Student: The target is the hydrogenase maturation factor HypA, from Archaea: MDEVMQKVGTVLVNLMQDLSRLSTNGEAHVRVNNHLCEPEQFEALFGHFTRGTILERINLHVEELDTRVECSCGYREQLVDSKKGYTKCPECGKFAEVKNNAYELVSPDPSRAGMRKSIKF

The starting design is an 81-residue minibinder: MNLRVVKEFDVPSDNPEDRGYILVDGDIRVYAFKVFLLNVWAVMIFVVKGGKMKPLKTLLIDSETDYETVVRKIREKVAAQ

Backbone model:
């Protein structure tokens, strides 16, 4: 509980810093895992924290970031509430990594500036 | 009311001055983050009710404001609820 809200605040601060550096022109797109924060609540918090700052005019689009399994064989599936770092692929039988990020900055693309794209739990 | 710091932590950012604090007074939980590049304290205030965190208020406070004054402003906002 306290750790989740600490993480939400940390993600918000990182987003505000990233958008300040990336010189966006009014649009930004992020994905937020609903185990961290509901997209609507994340957008509302961003609006509250950016009012009166240079980020005030940014229209933030927030969509849900799913926990996913991705197998090297090409299998991809959304998982609901997995604690595991790996799960068995139903197509090929190999263990595939579970991707469980808390947050991802989609646009503006931070990788062109050498900045991180996502934050893990 | 007596908000006390129960945790101080590093925020993963490029700026070492970006610090986070958790303050507690009974059921009140406060998450305060100093955001250096924007010159603000970003503050989330919650109340714990039935084992759940319910949002109470969010604040932006000028980063030039010293810590004691930030805590006083938080106390004022909580008391107004």
């Amino acid at each position: 509980m306290d750790e989740v809200m600490q993480k939400v605040g940390t993600v918000l601060v990182n987003l505000m810093q990233d958008l300040s550096r990336l010189s966006t022109n009014g649009e930004a797109h992020v994905r937020v895992n609903n185990h961290l924060c509901e997209p609507e609540q994340f957008e509302a918090l961003f609006g509250h924290f950016t009012r009166g700052t240079i980020l005030e005019r940014i229209n933030l689009h927030v969509e849900e970031l799913d926990t996913r399994v991705e197998c090297s064989c090409g299998y991809r599936e959304q998982l609901v509430d997995s604690k595991k770092g790996y799960t068995k692929c139903p197509e090929c039988g190999k263990f595939a990594e579970v991707k469980n990020n808390a947050y991802e900055l989609v646009s503006p693309d931070p990788s062109r500036a050498g900045m991180r794209k996502s934050i893990k739990f | 009311m007596n908000l006390r710091v129960v945790k101080e932590f590093d925020v993963p950012s490029d700026n070492p001055e970006d610090r986070g604090y958790i303050l507690v007074d009974g059921d009140i939980r406060v998450y305060a983050f100093k955001v250096f590049l924007l010159n603000v304290w970003a503050v989330m205030i919650f109340v714990v009710k039935g084992g759940k965190m319910k949002p109470l208020k969010t604040l932006l406070i000028d980063s030039e404001t010293d810590y004691e004054t930030v805590v006083r402003k938080i106390r004022e906002k909580v008391a107004a609820q």

How does it sit?

Tutor: All structures and outcomes here come from computer prediction, and none has been checked by experiment. The binder lays its strands and loops against target helices. Its Phe33, Val35, Met44 and Phe46 cover a largely nonpolar surface that includes target Met5, Val13 and Phe49. At one end, binder Arg29 and Tyr31 engage target Asp2. At the other, a binder loop carrying Asp14 and Asp18 reaches target Gln17 and Arg21.

Student: What does the first change, P12E, do?

Tutor: It ranks better than the start and becomes the running best. Binder Pro12 rested against target Thr10 and made a backbone hydrogen bond to Asn14. Glutamate keeps the Thr10 contact, reaches target Ile119 and forms a salt bridge with target Lys7, while binder Val11 takes over the bond to Asn14. The new charge pair plausibly explains the gain.

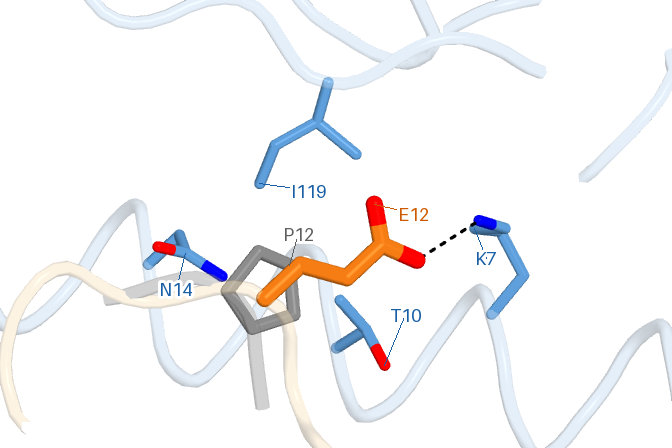
P12E beside target Lys7, Thr10, Asn14 and Ile119, with the old side chain gray, the new one orange and target residues blue. The close-ups each come from a single predicted structure, whose polar contacts are dashed; the description keeps to bonds found in a majority of the models.

Student: What about S13T, D14E and T58F together?

Tutor: Predicted binding is improved, and all three are carried forward. Binder Thr13 settles against target Asn14 and Gln17, which serine only grazed, and Glu14 preserves the salt bridge to target Arg21. Binder Phe58 spreads across target Leu45, His48 and Phe49. Fuller packing may help, but the credit cannot be divided.

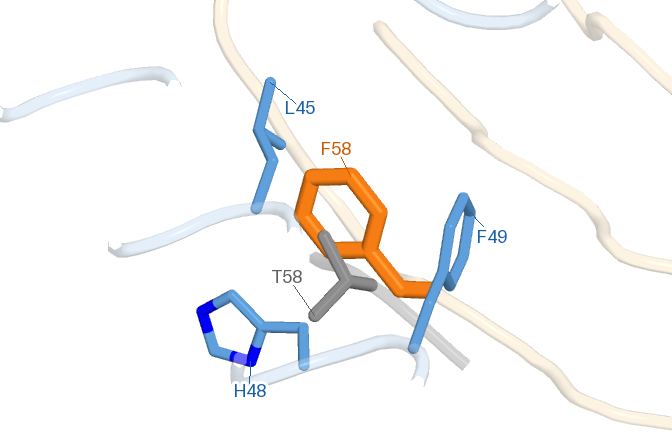
T58F with target Leu45, His48 and Phe49.

Student: And E14D with D18N?

Tutor: This step is predicted to be advantageous, giving a new running best. Back as aspartate, binder residue 14 holds target Arg21 and adds a hydrogen bond to Gln17. Binder Asn18 bonds to that same glutamine, which Asp18 had only brushed, and leans on target Val13. A neutral amide may suit this partly nonpolar spot, though either change could be responsible.

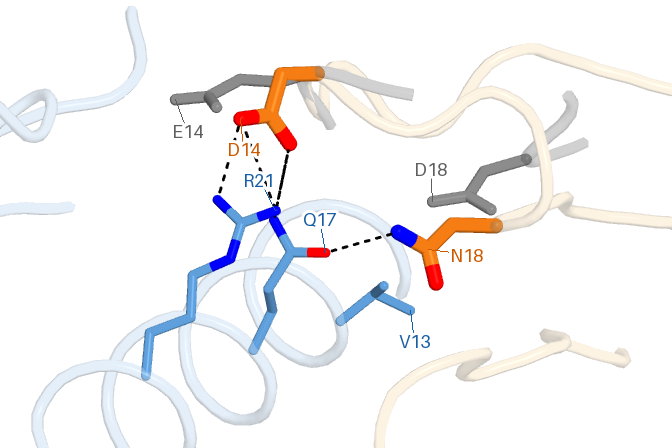
D18N and E14D with target Val13, Gln17 and Arg21.

Student: How does L60P fare?

Tutor: Predicted binding is unchanged, so leucine stays. Binder Leu60 lay against target Phe49, and proline touches both that ring and His48. A compact nonpolar residue apparently serves about as well.

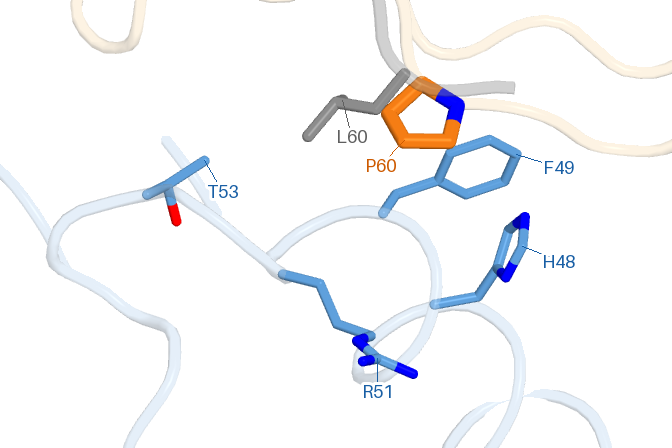
L60P near target His48, Phe49, Arg51 and Thr53.

Student: What happens with D10T, Y31F and V43F?

Tutor: The step ranks worse and is dropped. Binder Phe31 still lies against target Asp2 and Met5, but lacks the hydroxyl that bonded to Asp2. Binder positions 10 and 43 go from marginal contact to nothing lasting. Binder Glu12 also trades its salt bridge with target Lys7 for one with Arg21. The missing hydroxyl is a reasonable suspect, but it is not isolated.

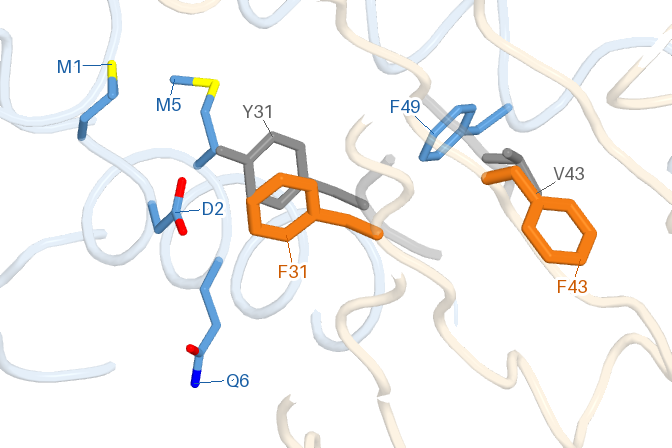
Y31F and V43F with target Met1, Asp2, Met5, Gln6 and Phe49.

Student: And N15D plus F36R?

Tutor: They are predicted to be tolerated, and the running best stands. Binder residue 15 only skims target Gln17 in either form, and residue 36 has no lasting contact. The new charges find no partners, which probably explains why little changes.

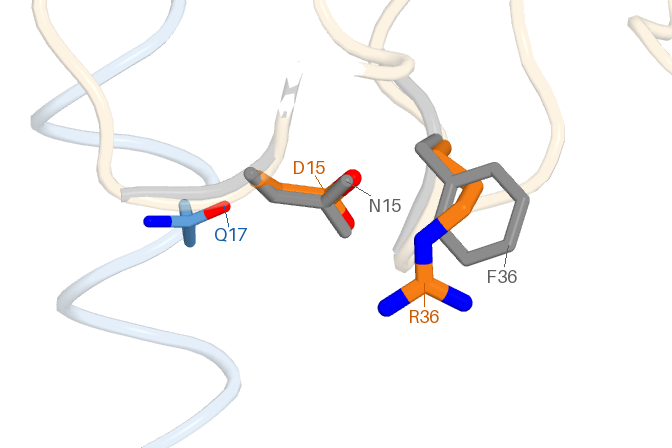
N15D and F36R, shown with target Gln17.

Student: What comes of D14N with F46P?

Tutor: The pair ranks about level and is not kept. Binder Asn14 gives up the salt bridge to target Arg21 and the bond to Gln17. Pro46 leaves target Met5, where the phenylalanine sat, while binder Met44 picks up target Leu45. The contacts do not explain why these losses cost so little.

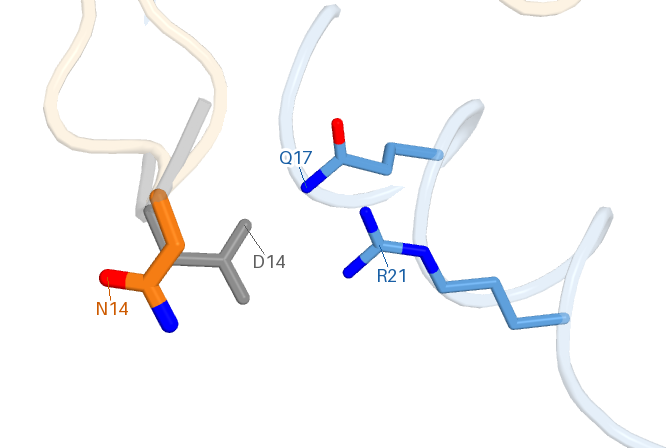
D14N beside target Gln17 and Arg21.

Student: How about F9R and L60N?

Tutor: Predicted binding is reduced, so both are discarded. Binder Arg9 lies against target Gln6 as phenylalanine did, and Asn60 adds hydrogen bonds to the target backbone at His48, Phe49 and Arg51. However, binder Lys7 and Val11 lose their bonds to target Gln6 and Asn14. Replacing nonpolar side chains with polar ones may cost more than the new bonds repay.

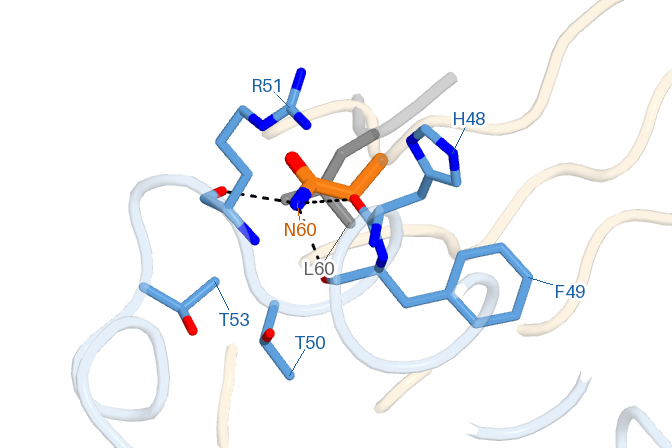
L60N with target His48, Phe49, Thr50, Arg51 and Thr53.

Student: What does G51Y do?

Tutor: It leaves predicted binding unchanged and is set aside. Binder Gly51 sits in a loop just within reach of target Met1, and the tyrosine ring finds no stable contact.

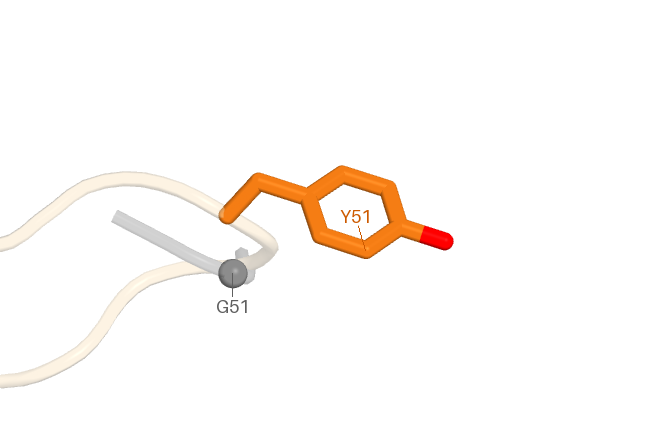
G51Y, with no target residue near enough to draw.

Student: And L60M?

Tutor: Methionine is predicted to be tolerated, without displacing the running best. It meets target Phe49 as leucine does, although binder Val35 slips off target Val13. As with proline, one nonpolar contact seems to substitute for another.

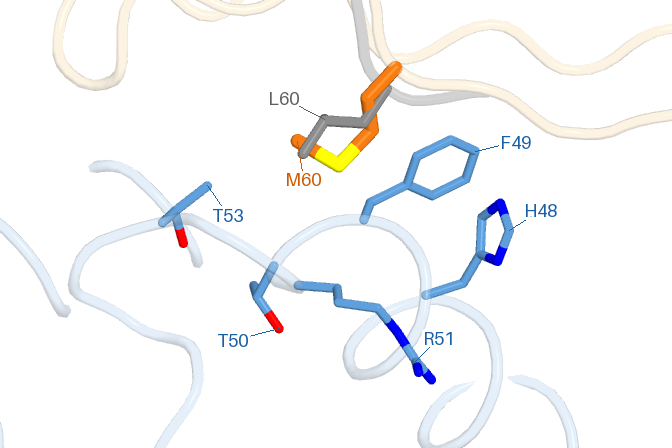
L60M alongside target His48, Phe49, Thr50, Arg51 and Thr53.

Student: What is the effect of A42R?

Tutor: It is predicted to be damaging, so alanine remains. Binder Ala42 sat against target Phe49. Arginine retains that contact and bonds to the target backbone at Phe49 and Arg51, but far away binder Arg29 loses its salt bridge to target Asp2. I infer that a long, charged side chain here disturbs how the whole sheet sits.

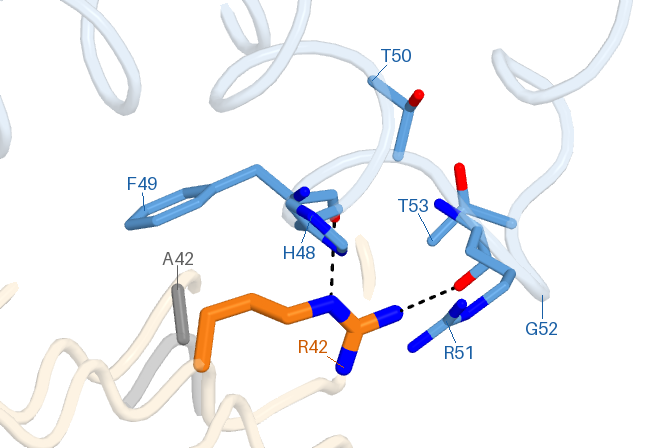
A42R with the target stretch from His48 to Thr53.

Student: What about L38G together with F58T?

Tutor: This ranks better and becomes the running best, with the binder in a shifted pose. Gly38 abandons the contacts that leucine had with target Met16, Ile54 and Leu55. Binder Thr58 gives up target Leu45 but stays against Phe49 and hydrogen-bonds to its backbone. Binder Ile22 and Phe33 now reach target Gln6, and Val35 reaches Gln17. Shedding bulk may let the sheet settle differently, though neither change is tested alone.

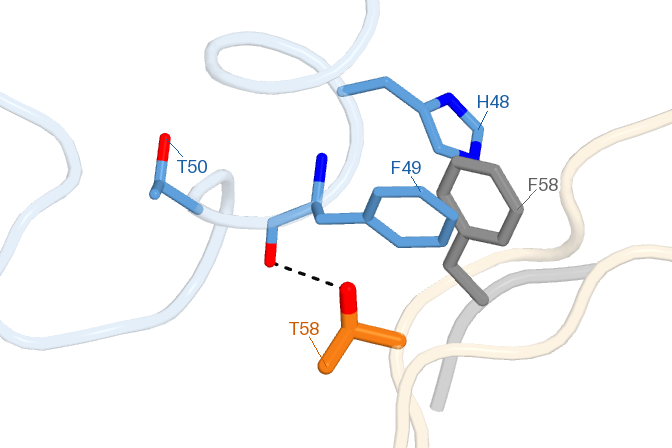
F58T with target His48, Phe49 and Thr50, the old binder laid onto the new pose.

Student: How do Y31L, K57S and T58Y turn out?

Tutor: Predicted binding is greatly reduced, and the step is rejected. Binder Leu31 keeps target Met5 but loses Asp2. Tyr58 bonds to the target backbone at Arg51 instead of Phe49, and residue 57 remains marginal. Binder Asp14 and Asn18 also lose their bonds to target Gln17. Tyr31 is again a suspect, while bulk at 58 cannot simply be blamed, since phenylalanine was accepted in the earlier pose.

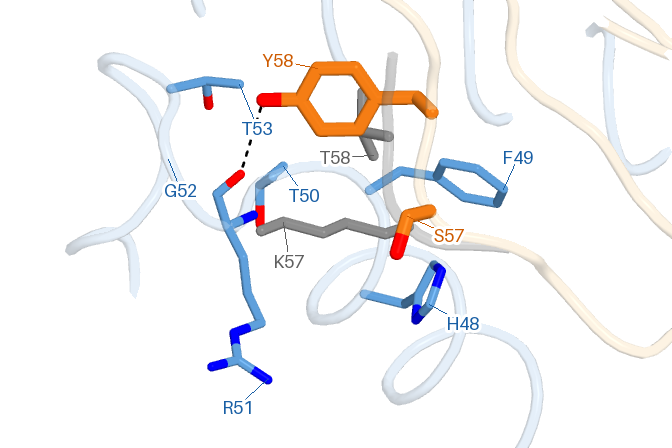
T58Y and K57S with the target stretch from His48 to Thr53.

Student: And D14Y with K57Y?

Tutor: They rank about the same as the running best, which stays. Binder Tyr14 exchanges target Gln17 and Arg21 for a bond to the backbone of Arg116. Tyr57 lies against target His48 and bonds to Arg51. Gains may offset losses, but this again suggests that the Arg21 salt bridge is dispensable.

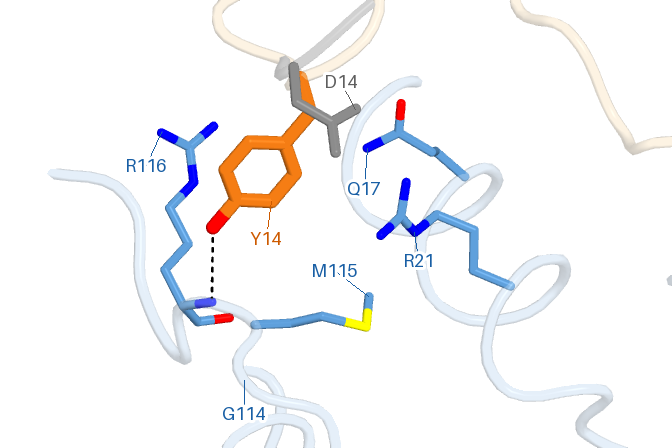
D14Y with target Gln17, Arg21, Gly114, Met115 and Arg116.

Student: What happens with V35A and L60F?

Tutor: The pair ranks far worse and is dropped. No reliable pose emerges, so there are no new contacts to read. Binder Val35 had covered target Val13 and Gln17, while Leu60 only grazed target Gly52 and Thr53. Alanine may leave a gap, or phenylalanine may crowd the edge.

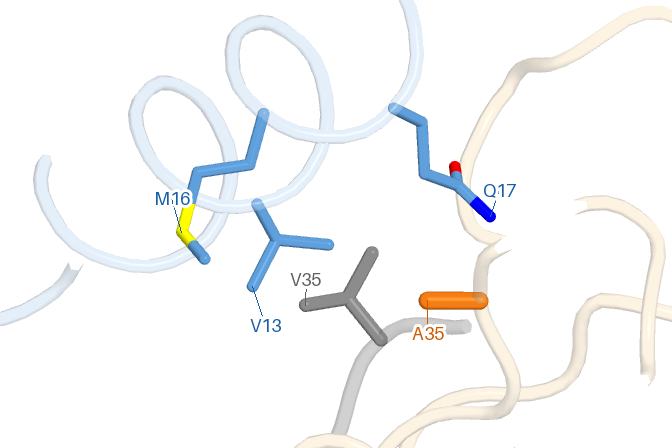
V35A with target Val13, Met16 and Gln17.

Student: What about T13S?

Tutor: Predicted binding is unchanged, and threonine is retained. Without the methyl group, binder residue 13 makes only glancing contact with target Asn14 and Gln17. That packing therefore seems to contribute little in this design.

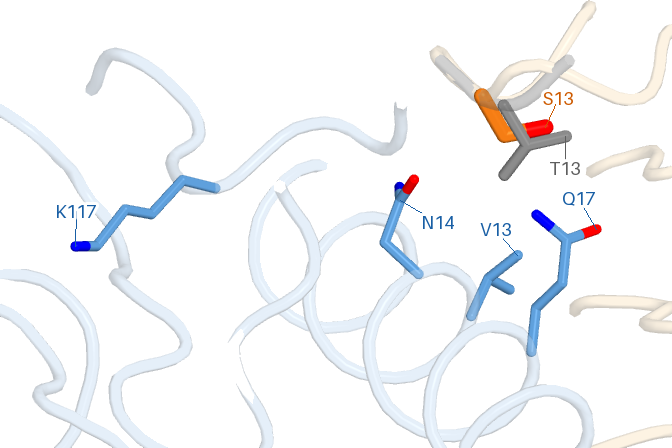
T13S with target Val13, Asn14, Gln17 and Lys117.

Student: How do F33Y and K34L fare?

Tutor: They are predicted to be tolerated but are not adopted. Binder Tyr33 stays over target Gly9, whose lack of a side chain leaves room for a ring. It trades contact with target Gln6 and Val13 for a bond to the backbone of Met5. Binder residue 34 hardly reaches Val13 either way.

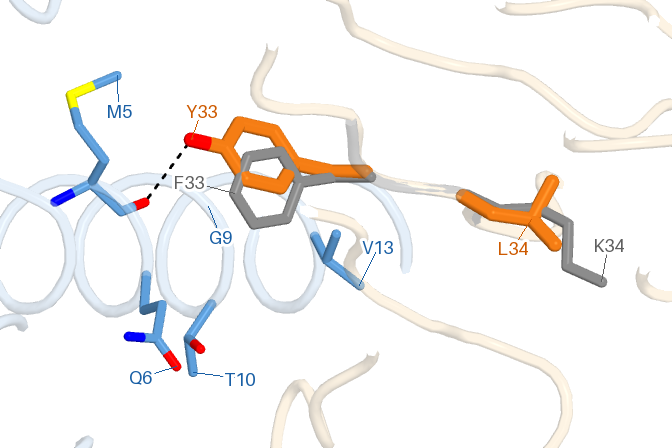
F33Y and K34L with target Met5, Gln6, Gly9, Thr10 and Val13.

Student: And R29K with M44L?

Tutor: The ranking holds level, so the running best is unaltered. Binder Lys29 preserves the salt bridge to target Asp2. Leu44 loses target Val13 but still meets Leu12, Met16 and Phe49. Each substitute keeps the original chemistry, which is probably enough.

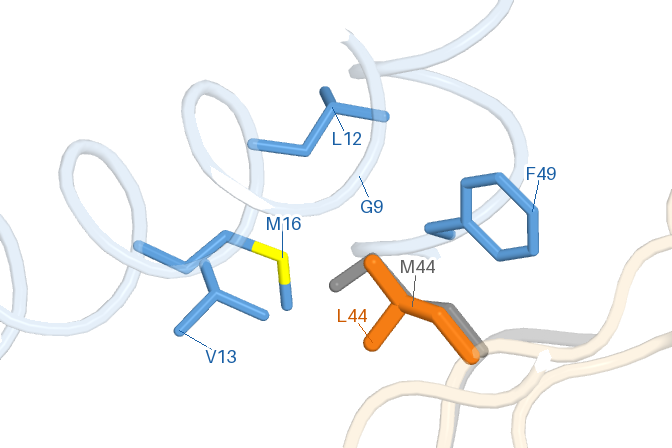
M44L with target Gly9, Leu12, Val13, Met16 and Phe49.

Student: What does K34R do?

Tutor: Predicted binding is unchanged, and lysine stays. Either side chain at binder position 34 only brushes target Val13, so the swap has little to act on.

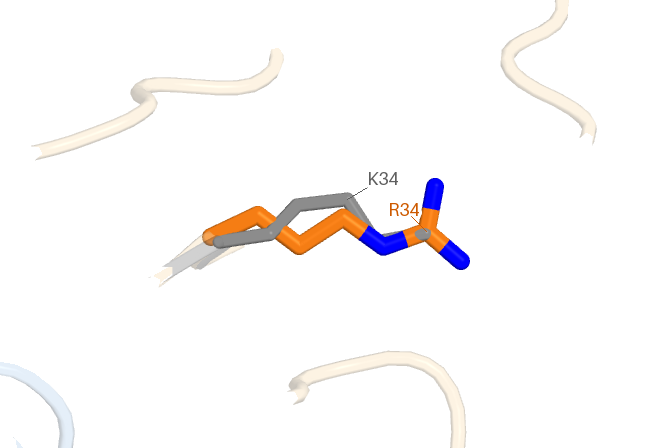
K34R, with no target residue close enough to show.

Student: Which design is best overall?

Tutor: The one left after L38G and F58T, which ranks far better than the start and has a confidently predicted interface. Positions 14 and 58 have returned to their original residues, so its net changes are P12E, S13T, D18N and L38G: MNLRVVKEFDVETDNPENRGYILVDGDIRVYAFKVFLGNVWAVMIFVVKGGKMKPLKTLLIDSETDYETVVRKIREKVAAQ

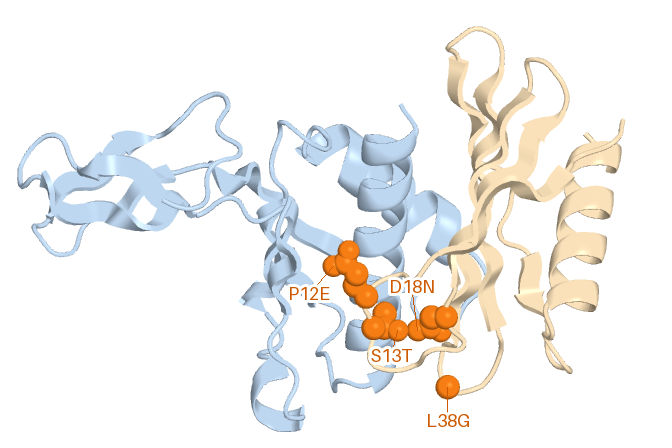
The whole final complex, with the target pale blue, the binder pale orange and side chains that differ from the start as orange spheres.

Student: So what does this target want from a binder?

Tutor: The predictions favor a nonpolar center with polar partners around it. In the center, they favor an aromatic ring at binder position 33 over target Gly9, valine at 35 against target Val13, and methionine or leucine at 44 among target Leu12, Met16 and Phe49. Binder Phe46, Pro55 and Thr58 also surround that Phe49.

Around the rim, the clearest gain is glutamate at binder position 12, facing target Lys7. The favored design also offers target Asp2 a positive side chain at 29 and a tyrosine hydroxyl at 31, offers target Gln17 an amide at 18, and has glycine at 38. Binder positions 14, 15, 34, 36 and 51 appear permissive.

The predictions argue against arginine at binder position 42. With less certainty, because the changes came in groups, they argue against replacing Tyr31, shrinking Val35 while enlarging Leu60, or making positions 9 and 60 polar together. Extra hydrogen bonds to the target backbone near Phe49 are not favored when contacts elsewhere come apart.